Side-chain requirements of a nanobody modelled against a Mucorales adaptor protein

The starting design is a nanobody whose three binding loops, CDR1 to CDR3, lie across a helix and the neighbouring strands of late endosomal/lysosomal adaptor and MAPK and MTOR activator 5 from Mucorales. Nothing here is measured: all structures and effects on binding are computed predictions.

Target sequence: METELNTTLDNIAGKDGVKGVLIADTAGLCLGSRGIASPESAPFITSVASASRSLQQEPSETDPTITIDYGNSKVIIRNHTGFALAVYF

Starting design: QVQLVESGGGLVQPGGSLRLSCAASGFTFRIYDMTWVRQAPGKGPEWIADIRDDGTTYRDDSTKGRFTISRDNAKNTLYLQMTSLKPEDTALYYCTADFLSLDGNFESADYRGPGTQVTVSS

Predicted structure:
């Protein structure tokens, strides 16, 4: 059982304004989710995170953060080593 | 279960150096933004420096060039290297962790350590 991951998902999901959170591995598998984040979105989150790395101009270990702003809602996607994190507002 | 534990404080003479550590456990350290804050006796808390999950740093101008924040995600540890210490640096130094932190709002951080005392005195 991944206790630290569950603690982190619960913490993020409890922050003001957060409607959902999802962690996806590099193969598009949902490692965990909370709230309105559908586990079926994991492959799409992984795909967006992977595509964003192709836009980098410099050799860097730091991966980009992506914000998709729909006006009344948004999704923030962060790359990390081994997974992508999506937070729904 | 979540813990932030600071260490490395102590008594040091003016002009001296110290390296503070903040050991983290119980949460996914590498996705959190980390902050060093200090509080001198009779004063409000004072932000010193931030380091984001990607390693990007922000530092307060008054300690710029003397204090350096860093992190080691493999060891779940945050650091503050302090040099050229002055009596006015005497304070309790503590770390905070926040997910998607906004600069300047360290008082609402998700997690906070108890701090380590730094005393600069001849």
């Amino acid at each position: 059982m991944e206790t630290e991951l569950n603690t982190t998902l619960d913490n993020i999901a409890g922050k003001d304004g957060v409607k959902g959170v999802l962690i996806a591995d590099t193969a598009g598998l949902c490692l965990g989710s909370r709230g309105i984040a559908s586990p079926e979105s994991a492959p799409f989150i992984t795909s967006v995170a992977s595509a964003s790395r192709s836009l980098q101009q410099e050799p860097s270990e730091t991966d980009p953060t992506i914000t998709i702003d729909y006006g009344n809602s948004k999704v923030i996607i962060r790359n990390h080593t081994g997974f992508a994190l999506a937070v729904y507002f | 279960q979540v813990q932030l534990v600071e260490s490395g404080g102590g008594l040091v003479q003016p002009g001296g150096s110290l390296r503070l550590s903040c050991a983290a456990s119980g949460f996914t350290f590498r996705i959190y933004d980390m902050t060093w804050v200090r509080q001198a006796p009779g004063k409000g808390p004072e932000w010193i420096a931030d380091i984001r999950d990607d390693g990007t740093t922000y530092r307060d101008d008054s300690t710029k060039g003397r204090f350096t924040i860093s992190r080691d995600n493999a060891k779940n540890t945050l650091y503050l290297q302090m040099t050229s210490l002055k009596p006015e640096d005497t304070a309790l130094y503590y770390c905070t962790a926040d997910f998607l932190s906004l600069d300047g709002n360290f008082e609402s951080a998700d997690y906070r350590g108890p701090g380590t005392q730094v005393t600069v005195s001849s």

Numbering runs sequentially along each chain, not by an antibody scheme. CDR1 rests on target Thr8, Asn11, His80 and Phe83, and CDR2 pairs with target Arg78. CDR3 sets Phe99 against a hydrophobic patch and offers two aspartates to target Lys15. Each trial alters the working design, the highest-ranked binder so far.

The first trial puts leucine in place of Asp110, a CDR3 residue that hydrogen-bonds to target Asn11 and forms a salt bridge with Lys15. The variant ranks lower. Leucine still touches Asn11 but makes neither polar link, the likely cost, and the binder shifts so that its Thr28 leaves target Thr8 for Glu4.

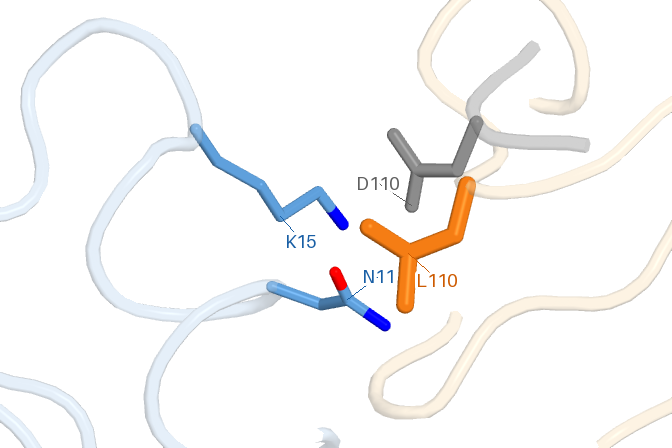
Leucine in place of Asp110 near target Asn11 and Lys15, with the old side chain gray, the new one orange and target residues blue. Only one of the repeated predictions is pictured each time, with dashes for its possible hydrogen bonds; the discussion ignores those that don't recur across predictions.

Next comes lysine in place of Phe27, which only grazes target Glu4 and Thr8 from CDR1. This ranks far lower, with no reliable placement on the target. Such light contacts do not explain the drop; the ring may support the loop's shape.

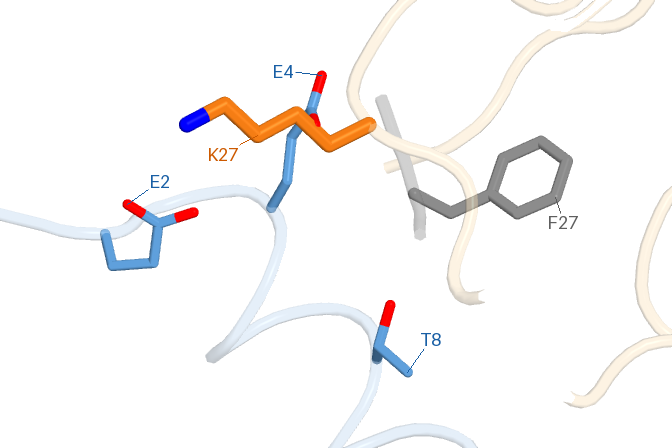
Lysine in place of Phe27, overlaid on the earlier pose, with target Glu2, Glu4 and Thr8.

In CDR1, Arg30 hydrogen-bonds to the backbone of target Thr81 and leans on Phe83. With alanine in its place the binder ranks higher and becomes the working design. Alanine merely brushes target His80, so holding the long, charged arginine there may cost more than its contacts return.

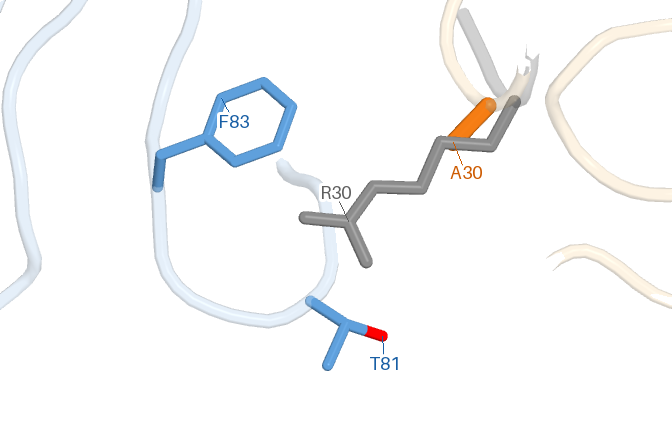
Alanine in place of Arg30, with target Thr81 and Phe83.

The fourth trial puts glutamine in place of Tyr32, a CDR1 residue lying against target Thr8 and hydrogen-bonding to Asn11. The result ranks far lower, and its bound position is uncertain. Glutamine can also hydrogen-bond, but probably lacks the ring's reach and rigidity.

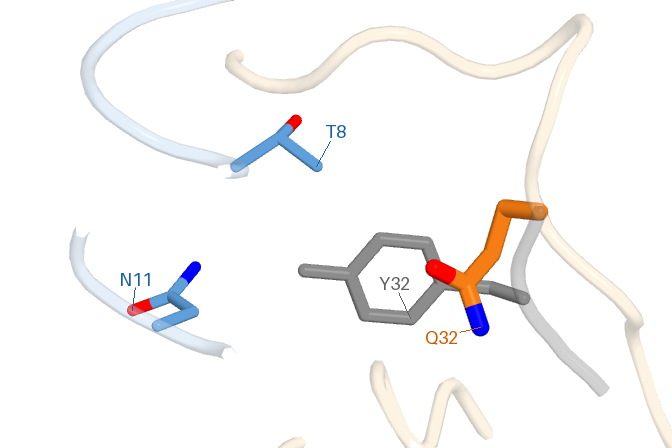
Glutamine in place of Tyr32, with target Thr8 and Asn11.

One trial combines histidine in place of Phe27, tyrosine in place of Asp53, tryptophan in place of Leu100 and glutamate in place of Asp110. Asp53, in CDR2, pairs with target Arg78 and Asp110 with Lys15, while the other two make glancing contacts. The combination ranks far lower and yields no dependable complex. Disturbed salt bridges or added bulk could be responsible, but no edit is isolated.

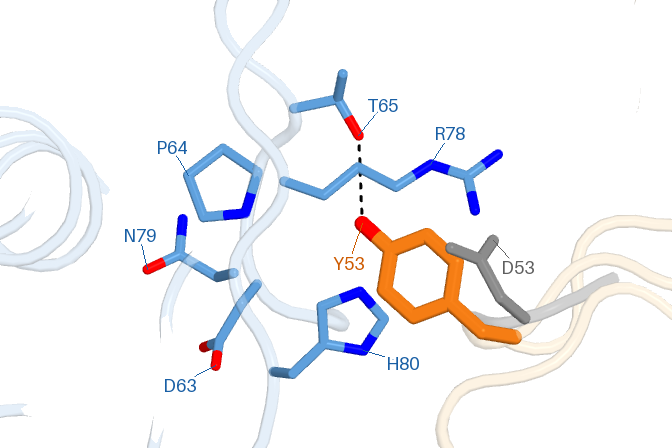
Tyrosine in place of Asp53, with target residues including Arg78 and His80.

Another set has lysine in place of Phe27, asparagine in place of Ala30, serine in place of Tyr32 and alanine in place of Asp110, covering both hydrogen-bond partners of target Asn11. It too ranks far lower and cannot be placed reliably. The lysine does this alone, so the others' share is unknown.

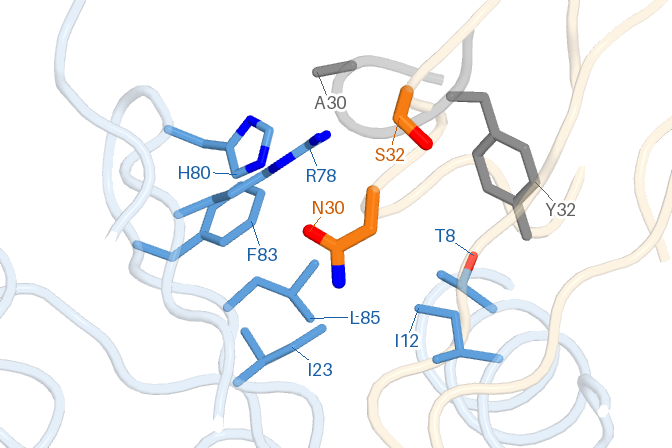
Serine in place of Tyr32 and asparagine in place of Ala30, overlaid on the earlier pose near target Thr8, His80 and Phe83.

Asparagine in place of Ser108 alters a CDR3 position with no lasting target contact. The rank is about the same, and the edit is not kept. Binder Leu102 now meets target Phe89, but asparagine itself finds no partner, which probably explains the indifference.

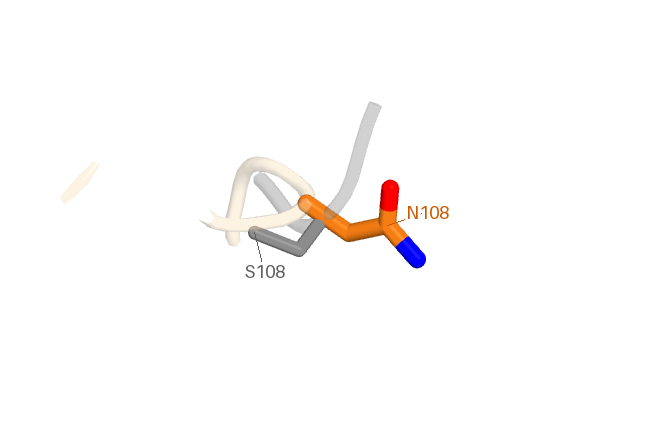
Asparagine in place of Ser108, with no target residue near enough to draw.

The eighth trial puts glycine in place of Leu100, which skims target Arg78 and Phe89 from CDR3. This ranks higher and is carried forward. Glycine makes no steady contact, and binder Phe99 loses target Val87, so contacts do not explain the gain. The loop may bend more easily.

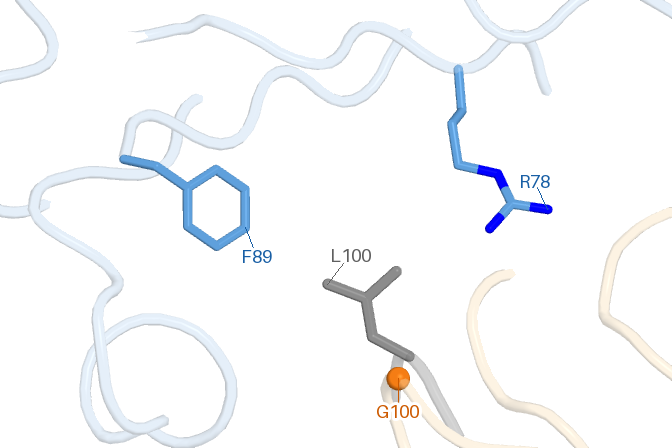
Glycine in place of Leu100, with target Arg78 and Phe89.

Its neighbour Phe99 nestles against target Ile12, Lys15 and Leu85. With aspartate in its place, the design ranks far lower. Aspartate keeps Ile12, pairs with Lys15 and makes a backbone hydrogen bond with target Arg78, but loses Leu85. New polar links, here and elsewhere, apparently cannot replace a ring on a hydrophobic surface.

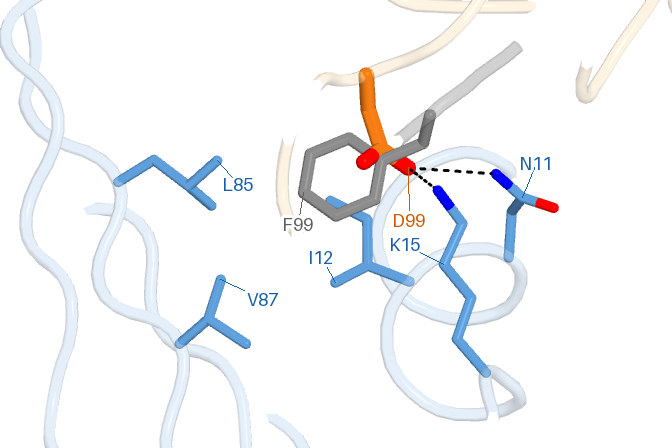
Aspartate in place of Phe99, with target Ile12, Lys15, Leu85 and Val87.

Tryptophan in place of Asp110 revisits the partner of target Asn11 and Lys15. The variant ranks far lower, and no trustworthy pose emerges. Like leucine, tryptophan removes the charge, and its bulk may also crowd the site.

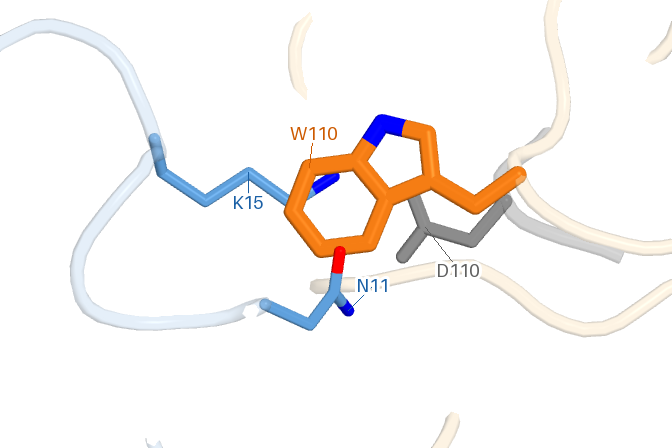
Tryptophan in place of Asp110, overlaid on the earlier pose, with target Asn11 and Lys15.

Further along CDR3, Tyr111 lightly touches target Thr7 and Asn11. Glutamine in its place ranks far lower, leaving the docking uncertain. As with Phe27, the contacts seem too slight to account for this, suggesting a structural role for the ring.

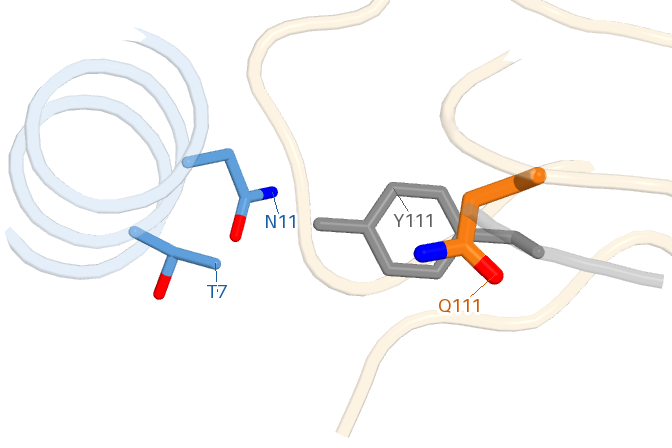
Glutamine in place of Tyr111, with target Thr7 and Asn11.

The twelfth trial puts asparagine in place of Phe99, the ring against target Ile12, Lys15 and Leu85. It ranks lower. Asparagine retains Ile12 and hydrogen-bonds to target Asn11 but gives up the other two. Both polar replacements thus point to a need for hydrophobic bulk, with aspartate's charge perhaps an extra burden.

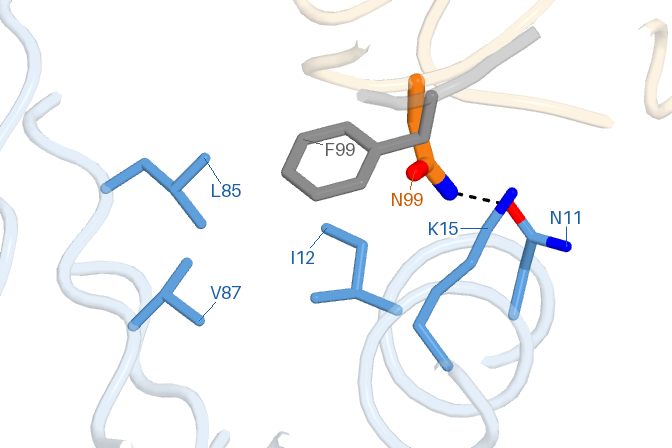
Asparagine in place of Phe99, with target Asn11, Ile12, Lys15 and Leu85.

The next trial joins asparagine in place of Gly26, leucine in place of Ile31, phenylalanine in place of Tyr32 and valine in place of Phe99. On the target, the originals respectively engage Glu4 by a backbone hydrogen bond; Thr8, His80 and Phe83; Thr8 and Asn11; and the Ile12 patch. Together the edits rank far lower, without a credible bound arrangement. Altered packing or the missing tyrosine hydroxyl may matter, but the effects cannot be separated.

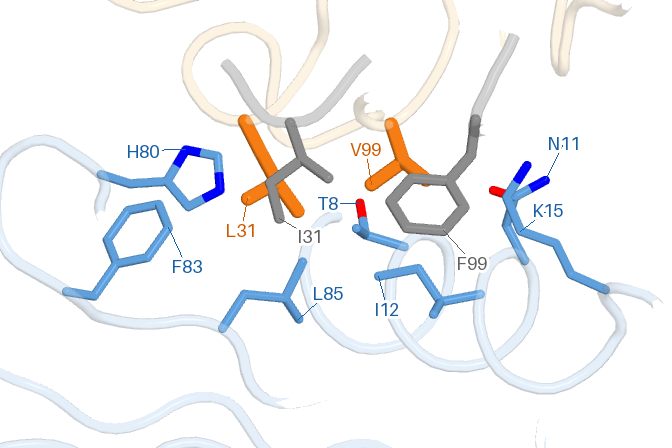
Leucine in place of Ile31 and valine in place of Phe99, with target Ile12, His80, Phe83 and Leu85.

In CDR1, Thr28 rests on target Thr8 with both side-chain and backbone hydrogen bonds. Isoleucine in its place ranks higher and joins the working design. It keeps the backbone bond and packing at Thr8 while reaching target Leu5 and Phe83. Elsewhere, binder Phe99 regains target Val87, and binder Asp103 and Phe106 add contacts, while Gly26 and Asp110 lose hydrogen bonds. Broader hydrophobic contact probably outweighs those losses.

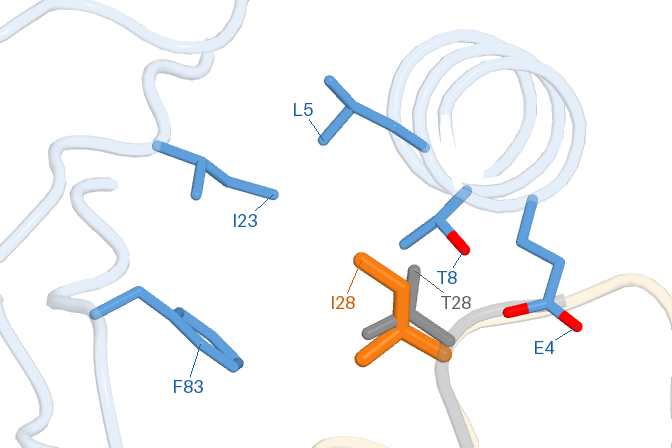
Isoleucine in place of Thr28, with target Leu5, Thr8 and Phe83.

The fifteenth trial brings serine in place of Asp33, leucine in place of Arg52, proline in place of Asp103 and asparagine in place of Ser108. Asp103 forms a salt bridge with target Lys74 and touches Phe89, Ser108 grazes target Lys15, and the others have no regular partner. The set ranks higher, and all four are kept. None of the new residues holds the target steadily, and binder Ile31 and Leu102 shed some packing, though Asp110 recovers its bond to target Asn11. The benefit may be indirect and cannot be assigned to one edit.

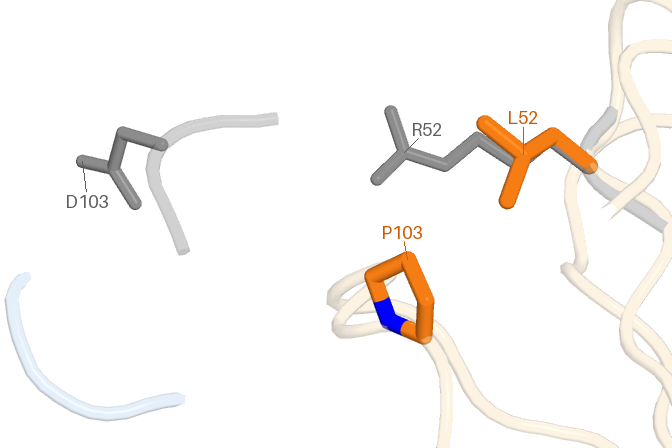
Proline in place of Asp103 and leucine in place of Arg52, with the old binder overlaid on the new pose and no target residue near enough to draw.

Isoleucine in place of Tyr32 changes a residue that still hydrogen-bonds to target Asn11. The variant ranks far lower. Isoleucine scarcely reaches target Thr8, and despite gains elsewhere, binder Asp110 also loses its bond to Asn11, while Phe99 loses target Leu85 and its backbone bond with Lys15. Together with the glutamine result, this suggests that tyrosine helps align both loops on the helix.

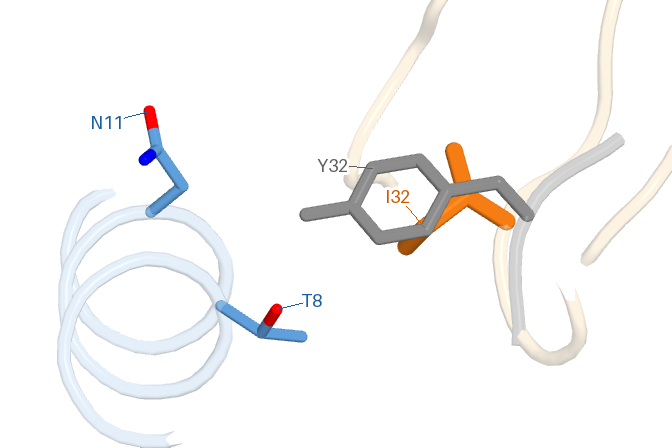
Isoleucine in place of Tyr32, with target Thr8 and Asn11.

The best design is therefore that of the fifteenth trial, carrying Ile28, Ala30, Ser33, Leu52, Gly100, Pro103 and Asn108. It ranks far higher than the start, and its interface is predicted with confidence.

Final design: QVQLVESGGGLVQPGGSLRLSCAASGFIFAIYSMTWVRQAPGKGPEWIADILDDGTTYRDDSTKGRFTISRDNAKNTLYLQMTSLKPEDTALYYCTADFGSLPGNFENADYRGPGTQVTVSS

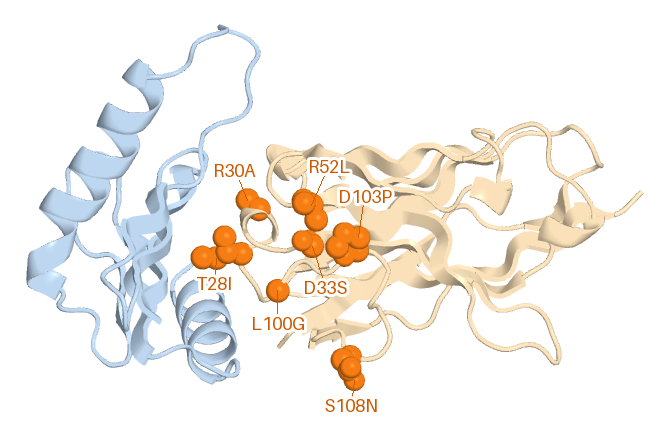
The final complex, with the target pale blue, the binder pale orange and side chains that differ from the start as orange spheres.

For this target, the predictions favor hydrophobic anchors bordered by specific polar links. Binder Ile28 covers target Leu5, Thr8 and Phe83, binder Ile31 covers His80, Phe83 and Leu85, and binder Phe99 spans Ile12, Leu85 and Val87. Around them, Tyr32 and Asp110 hydrogen-bond to target Asn11, Asp98 and Asp110 pair with target Lys15, and Asp53 and Asp54 pair with target Arg78, although Ile31, Asp53, Asp54 and Asp98 are never edited alone. Small side chains are favored at binder positions 30 and 100. The predictions disfavor polar residues at 99, hydrophobic ones at 110, and loss of the aromatic rings at 27, 32 and 111, even where a ring hardly meets the target.